# Redesigning a nanobody against a Methanobacteriales hydrolase

The target is L-2-amino-thiazoline-4-carboxylic acid hydrolase from Methanobacteriales.

Target sequence: MKGYSQKDKIKLLTEFHSFNKGIEKVMAEKFGEKFARNAARNIKKEFKSLLQDMPYIGGDENPLTVTLTSTTRDLAVYLVLKRMGKDVAEIGKICYEYADKSLKDNSDKIMPMDNPQAINYLKYLAGESKKRKYPEDYVYDFIEGEDFDFGLDFTECAICKFFHQNGADEFVPYMCATDIPESKYGNLGLHRTGTLAEGYSKCDFRYKKGRKTKIASTVIKN

Starting nanobody, numbered sequentially: QVQLVESGGGSVQPGESLRLSCQASGRHFRAFMFAWYRQAPGKQRELVARIFGNAPLEYGDSAWGRFTISRDNTRNTVYLQMTSLNVEDTAVYYCNGLERENRGIFIYEEYWGRGTQVTVSS

Predicted starting complex, target first:
């Protein structure tokens, strides 16, 4: 089975360095610069270790690859800060604050969800996920209805699976919460009533351009 | 930095064929979407063809039935095979690519090539 190339790993490490600088700044504000510098050094080591075991789920053929690789950076933060005595709520808030700022700063890059090409692409991807080409991949269905523009029902999540393998189940809800700022800054009108991470049978995404974001039960209020 | 470089443009007569190539260069670039756009003199830029992965998903009205988009992921190259060319196909042809760079499932970076001229004349 094909895995990440050496070029892929170099790119992921380059992107990680920018992320780690930003997280260090957030940690310094909360815990002081000496703590943050030490934590950031260990987070780099942890991320390099995670890259060895991070599953391949299709690369360029699967845009959700970036979602997994991006949250693997947060997983490194969780694993290090947990060992350093921080609780999951503190760690989750740090990672959420960083994600919120990043999504706000990139809001002009969020694809309009009433674009027919984007919709057709999502239908295609949902079909590909059902083929189970990569066992650690997401599995989801494209959902049509009258009260929303489109939906996605995830019955398997690559983030949940990889975080479980690393003892980080408690942290996944904070990653799921980052859908809130994406929806808010992109005017995606996301409604979601449950997630796999919180014990539901699926993550039920329903999008409608221009409506208010409404995420039920979460560790972060919206 | 990622660069998209078009090639294969040139002058041809009506009815002839031409194959455009677009190769990504620079650091690792793996677009989840490639497209060809064109802009004729005095006209707006218009979609010619778009591909996600290896499956053609959309052709512009002027390209339907005559043009084929394809890609070779091992070479980071996308192609536009053009057949039955006519004078109205004279334009600068631009390669476009989208790459995911952020955790958001709807956030992308967009890249454009500098274009390659296609001229169809007697």
């Amino acid at each position: 089975m094909k895995g990440y190339s050496q070029k892929d790993k170099i790119k992921l490490l380059t992107e990680f360095h920018s992320f780690n600088k930003g997280i260090e700044k957030v940690m310094a504000e909360k815990f002081g610069e000496k703590f943050a510098r030490n934590a950031a050094r260990n987070i780099k080591k942890e991320f390099k270790s995670l890259l060895q075991d991070m599953p391949y789920i299709g690369g360029d053929e699967n845009p959700l690859t970036v979602t997994l690789t991006s949250t693997t950076r947060d997983l490194a933060v969780y694993l290090v800060l947990k060992r350093m005595g921080k609780d999951v709520a503190e760690i989750g808030k740090i990672c959420y604050e960083y994600a919120d700022k990043s999504l706000k700063d990139n809001s002009d890059k969020i694809m309009p969800m009433d674009n027919p090409q984007a919709i057709n692409y999502l239908k295609y991807l949902a079909g590909e996920s059902k083929k189970r080409k990569y066992p650690e991949d997401y599995v989801y269905d494209f959902i049509e209805g009258e009260d929303f523009d489109f939906g996605l029902d995830f019955t398997e999540c690559a983030i949940c699976k990889f975080f479980h393998q690393n003892g980080a189940d408690e942290f996944v809800p904070y990653m799921c919460a980052t859908d809130i700022p994406e929806s808010k800054y992109g005017n995606l009108g996301l409604h979601r009533t449950g997630t796999l991470a919180e014990g539901y049978s699926k993550c039920d995404f329903r999008y409608k351009k221009g409506r208010k974001t409404k995420i039920a039960s979460t560790v972060i209020k919206n | 930095q990622v660069q998209l470089v078009e090639s294969g443009g040139g002058s041809v007569q009506p009815g002839e064929s031409l194959r455009l190539s677009c190769q990504a260069s620079g650091r690792h670039f793996r677009a989840f979407m490639f497209a060809w756009y064109r802009q004729a003199p005095g006209k707006q830029r218009e979609l010619v063809a778009r591909i996600f992965g290896n499956a053609p998903l959309e052709y512009g009205d002027s390209a339907w039935g005559r043009f084929t988009i394809s890609r070779d992921n091992t070479r980071n190259t996308v192609y536009l095979q053009m057949t039955s060319l006519n004078v109205e196909d004279t334009a600068v042809y631009y390669c476009n690519g989208l790459e995911r760079e952020n955790r958001g499932i709807f956030i992308y970076e967009e890249y454009w090539g500098r274009g390659t001229q296609v001229t169809v004349s007697s």

Every structure and outcome here is computed rather than measured.

## 1. R50K and Y108H

Q: Binder R50 rests against target Q117, and binder Y108 against target M111. Do R50K and Y108H disrupt association?

A: Yes, predicted association is disrupted, and no reliable pose emerges. Histidine may cover the greasy methionine less well than tyrosine, but either substitution could be responsible.

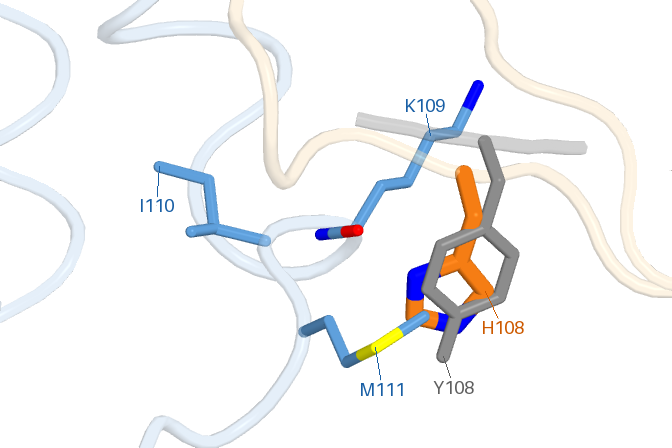
Y108H near target K109, I110 and M111, with the old side chain gray, the new one orange and target residues blue. These views use one predicted model apiece and draw its polar contacts as dashes; only those that persist from model to model count as bonds in the text.

## 2. A55T and N102R

Q: Binder A55 touches target Y124, and binder N102 hydrogen-bonds to target S102. Would A55T with N102R help or hurt?

A: They are predicted to help, and this mutant becomes the working design. T55 only grazes Y124, while R102 hydrogen-bonds to target N106 despite the nearby positive K109. Binder M33 and F52 gain packing, though R100 and R103 lose hydrogen bonds. Arginine's reach may matter, but neither substitution is tested alone.

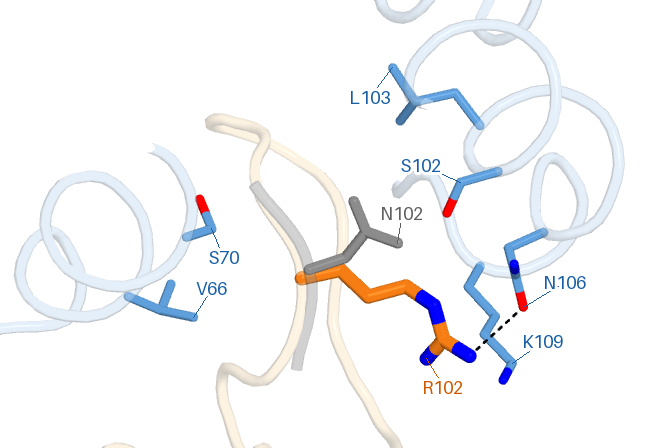
N102R near target S102, N106 and K109.

## 3. I107L

Q: Binder I107 lies against target K109 and I110. What happens to binding in the I107L mutant?

A: Predicted binding goes down. Leucine keeps both neighbours and binder R100 regains a hydrogen bond, so the contacts do not explain the loss.

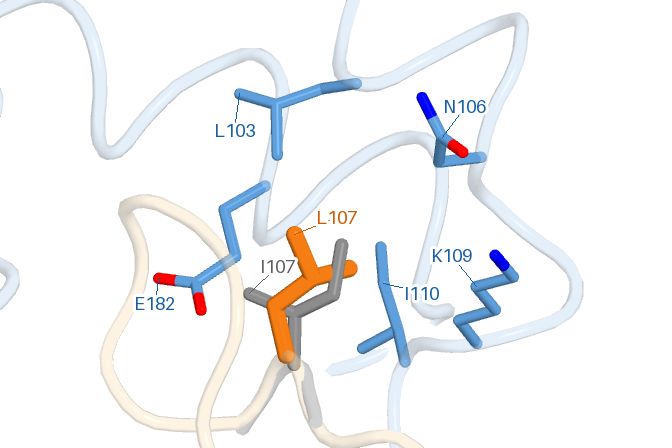
I107L near target K109 and I110.

## 4. I105L and Y108F

Q: Binder I105 touches target L152 and F205, and binder Y108 touches target M111 and Y121. After I105L and Y108F, does the binder attach better?

A: Yes, it is predicted to, and both substitutions carry forward. F108 keeps the same contacts, suggesting the hydroxyl is dispensable. L105 loses isoleucine's packing but retains a backbone hydrogen bond to target E182. Binder E58 and L98 gain contacts with target N120 and M111, respectively, which may contribute.

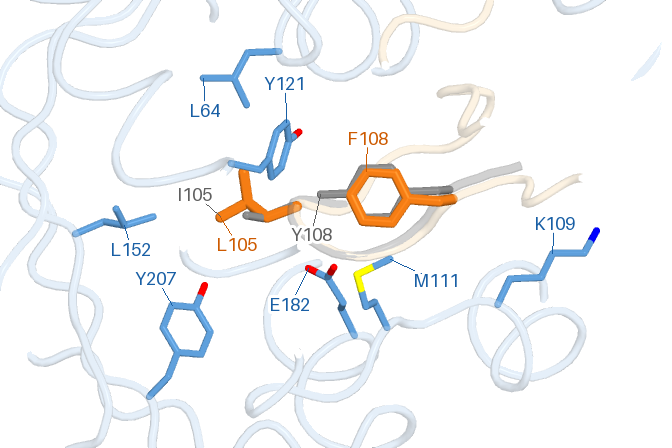
I105L and Y108F near target M111, Y121, L152 and E182.

## 5. F52E

Q: Binder F52, in CDR2, nestles among target E61, P63, Y124 and L125. In which direction does F52E push binding?

A: Sharply downward in the prediction, with no dependable pose. A carboxylate probably suits neither this largely hydrophobic patch nor the negative E61.

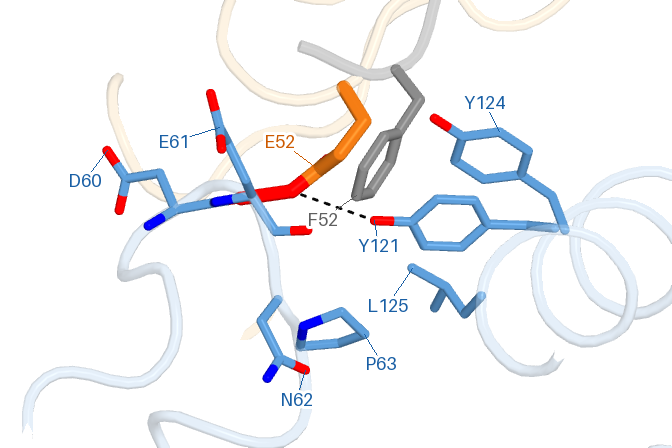
F52E near target E61, P63, Y124 and L125.

## 6. R100W and F106Y

Q: Binder R100 touches target P63 and V66, while binder F106 fills a pocket including target L122, F150, L188 and Y207. Do R100W and F106Y disrupt association?

A: Yes, predicted association is severely disrupted, and the binder cannot be confidently placed. Tryptophan may be too bulky, or tyrosine's hydroxyl costly to bury.

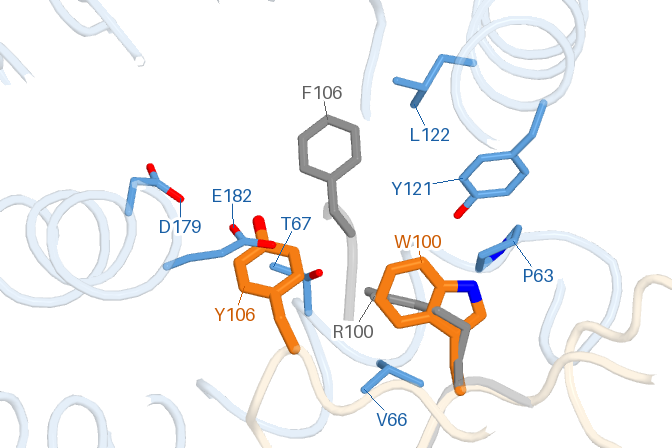
R100W and F106Y laid onto the earlier design's pose, near target P63, V66, L122 and E182.

## 7. R100K

Q: Besides touching target P63 and V66, binder R100 hydrogen-bonds to P63's backbone. Would R100K help or hurt?

A: It helps predicted binding and joins the working design. Lysine keeps the packing without the hydrogen bond. Binder L105 now reaches target L122, and binder E110 hydrogen-bonds to target Q117 as binder R50 leaves it. The slimmer side chain may let CDR3 settle better.

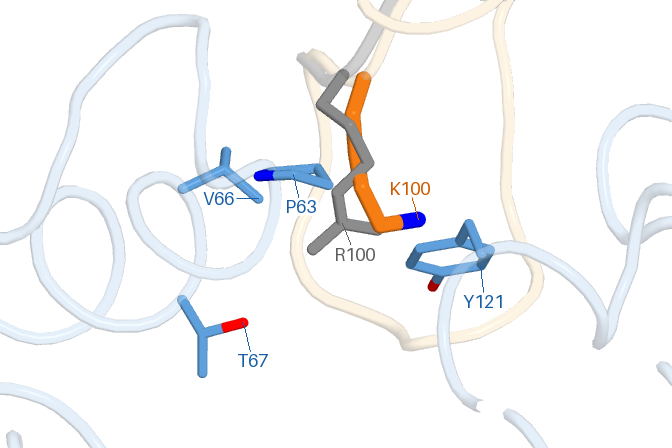
R100K near target P63, V66 and T67.

## 8. L105G

Q: Binder L105 leans on target L122, and its backbone hydrogen-bonds to target Y121 and E182. What happens to binding with L105G?

A: Predicted binding falls steeply, leaving no trustworthy pose. Glycine removes the hydrophobic side chain and probably loosens the loop.

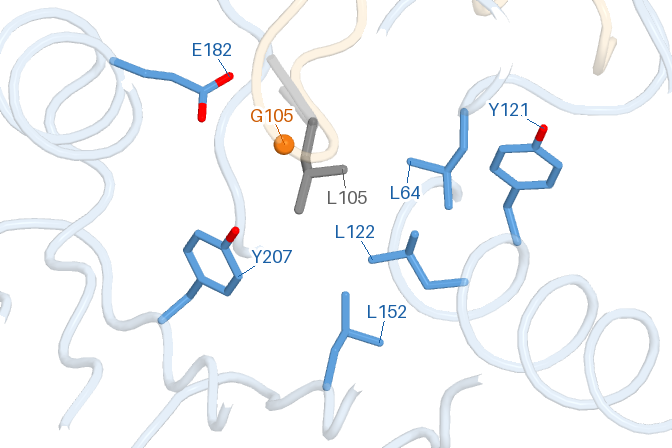
L105G near target Y121, L122 and E182.

## 9. E58Y and I107L

Q: Binder E58 grazes target N120, and binder I107 touches target N106, K109 and I110. After E58Y and I107L, does the binder attach better?

A: No, it is predicted to attach less well. L107 keeps those neighbours, but Y58 finds no lasting partner. Binder L98 and E110 lose target Q117, and binder F108 loses target A118, possibly explaining the decline.

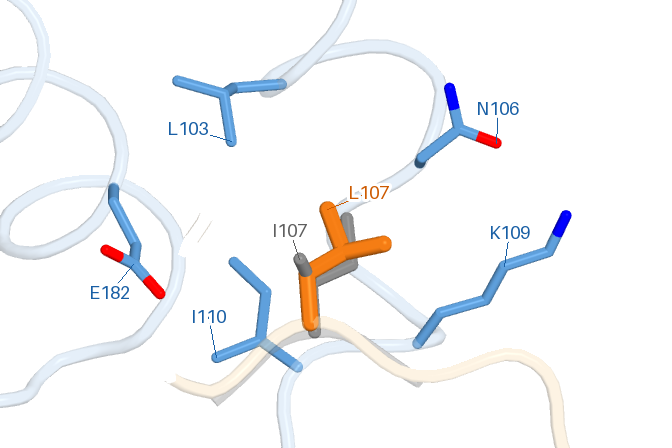
I107L near target N106, K109 and I110.

## 10. F32M and R103N

Q: Binder F32 touches target P63 and Y121. Binder R103 forms a salt bridge with target D74 and hydrogen-bonds to S70 and T178. Which way do F32M and R103N push binding?

A: Far downward, by prediction. M32 makes no stable contact, and N103 meets target T67 and S70 but cannot replace the charge pairing. Binder R30 also loses its salt bridges to target D8 and D60. Both substitutions plausibly contribute.

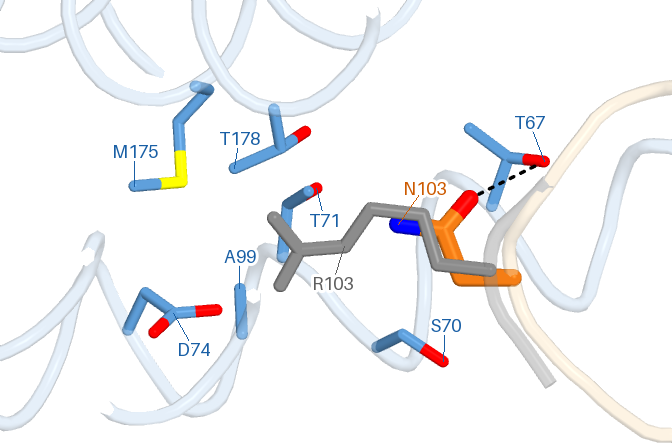
R103N near target T67, S70, D74 and T178.

## 11. L98I and E101D

Q: Binder L98 touches target Q117, and binder E101 brushes target V66. Do L98I and E101D disrupt association?

A: Yes, modelled association suffers greatly. I98 still touches Q117, while D101 pairs with target K11 but approaches the negative E15. That repulsion may matter, as may the contacts lost by binder F108 and E110, but neither clearly explains so large a drop.

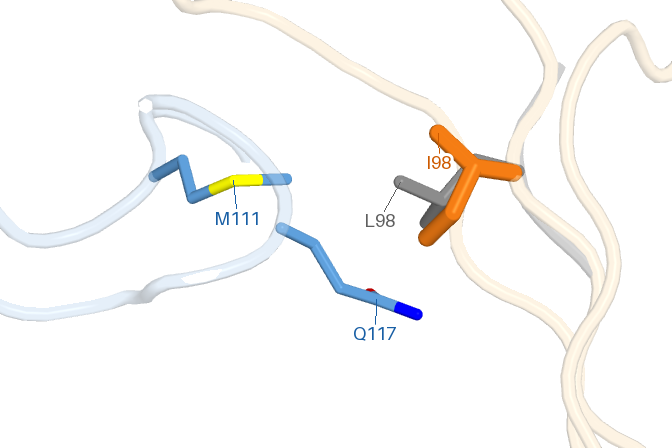
L98I near target M111 and Q117.

## 12. L105A and F106Y

Q: Binder L105 touches target L122, beside the hydrophobic pocket holding binder F106. Would L105A with F106Y help or hurt?

A: They hurt predicted binding badly, and no convincing pose appears. Lost bulk and a buried hydroxyl are both plausible causes. Both mutants containing F106Y fare poorly, but neither isolates it.

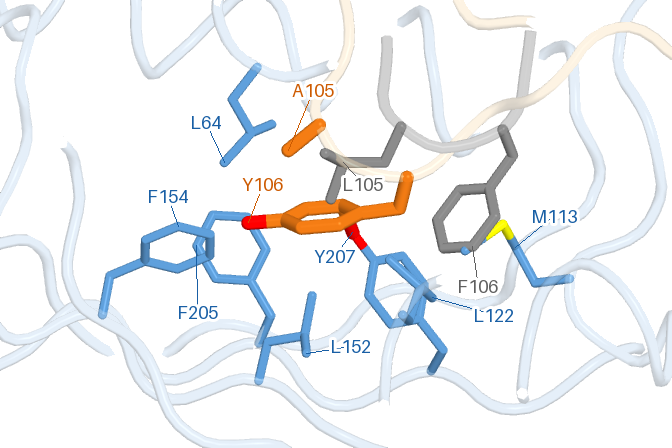
L105A and F106Y near target L64, L122, F205 and Y207.

## 13. F52E and L105I

Q: Binder F52 contacts target P63, Y121, Y124 and L125, and binder L105 contacts target Y121, L122 and E182. What happens to binding with F52E and L105I?

A: It is predicted to drop sharply. E52 keeps only the tyrosines, while I105 loses its backbone hydrogen bonds and meets target L64, F154 and F205. F52E is the likelier cause, since it is damaging alone and earlier designs accommodate I105.

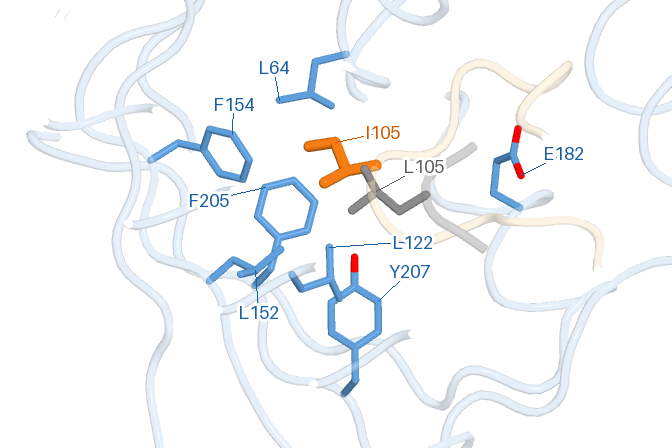
L105I near target L64, F154 and F205.

## 14. I107L

Q: In the current working design, binder I107 touches target N106, K109 and I110. After I107L alone, does the binder attach better?

A: No, predicted attachment is about as before, so I107 stays. Leucine keeps K109 and I110 but loses N106. Its effect apparently depends on the surrounding sequence, and mutant 9's decline probably involves E58Y.

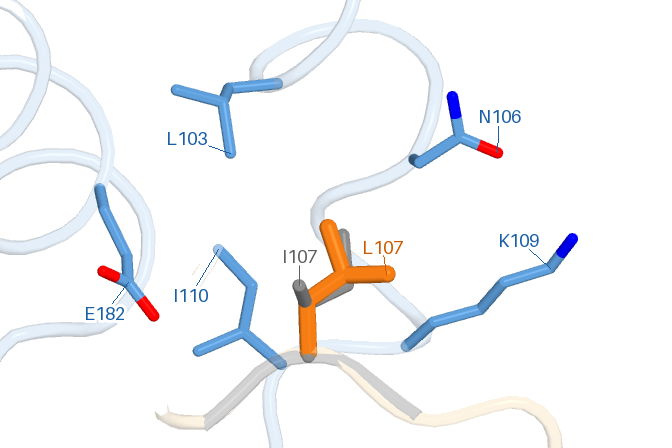
I107L near target L103, N106, K109 and I110.

## 15. F52L and G104L

Q: Binder F52 covers the patch around target Y124, and binder G104 just reaches target E182. In which direction do F52L and G104L push binding?

A: Strongly downward in the model, and the pose shifts. L52 touches only target E61, while L104 presses against E182. Losing the aromatic ring, crowding CDR3, or both may displace the binder.

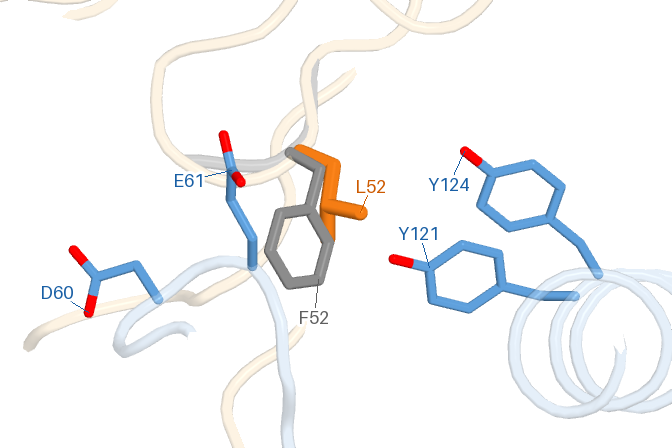
F52L near target D60, E61, Y121 and Y124, with the old binder laid onto the new pose.

## 16. F32L and G104P

Q: Binder F32 rests on target P63 and Y121, and binder G104 skims target E182. Do F32L and G104P disrupt association?

A: Yes, predicted association is much weaker. L32, like M32 earlier, has no persistent contact, and P104 meets target L103 and E182. Position 32 may need its ring, and proline may distort the loop, but these effects cannot be separated.

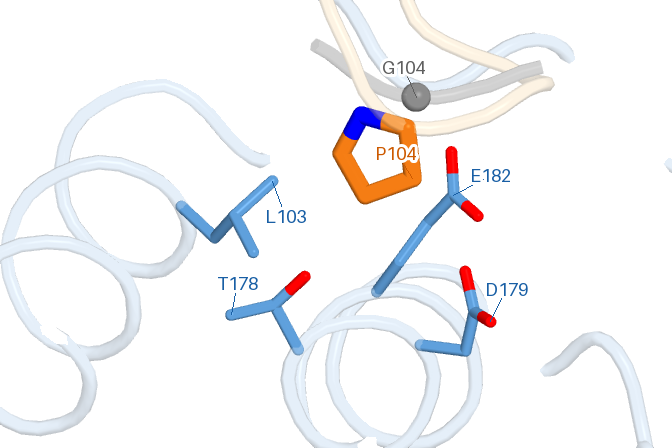
G104P near target L103, T178 and E182.

## What the predictions favor

The best design is mutant 7, which carries A55T, R100K, N102R, I105L and Y108F and is predicted to bind far better than the start.

Final sequence: QVQLVESGGGSVQPGESLRLSCQASGRHFRAFMFAWYRQAPGKQRELVARIFGNTPLEYGDSAWGRFTISRDNTRNTVYLQMTSLNVEDTAVYYCNGLEKERRGLFIFEEYWGRGTQVTVSS

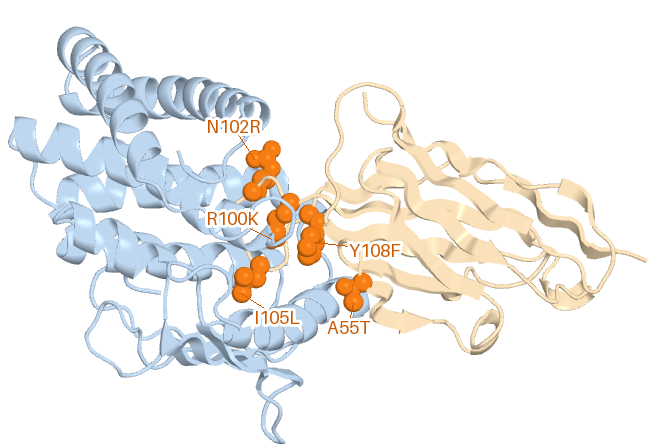
The final complex, with the target pale blue, the binder pale orange and side chains that differ from the start as orange spheres.

The predictions favor a hydrophobic CDR3 core. Binder L105 lies against target L122, binder F106 fills the neighbouring pocket, and binder I107 and F108 cover target I110 and M111. Backbone hydrogen bonds tie this stretch to target K109, M111, Y121 and E182. Binder F32 and F52 add aromatic rings around target P63 and Y121.

Around these patches, the favored binder side chains are long and positive: R103 for target D74, R30 for target D8 and D60, R102 for target N106, and lysine over arginine at position 100.

The clearest things to avoid are a negative charge at binder position 52 and glycine at 105. Paired substitutions argue more tentatively against tryptophan at 100, tyrosine at 106, histidine at 108, and replacing F32, R103 or G104. Even conservative changes, such as L98I with E101D, can carry a large predicted cost.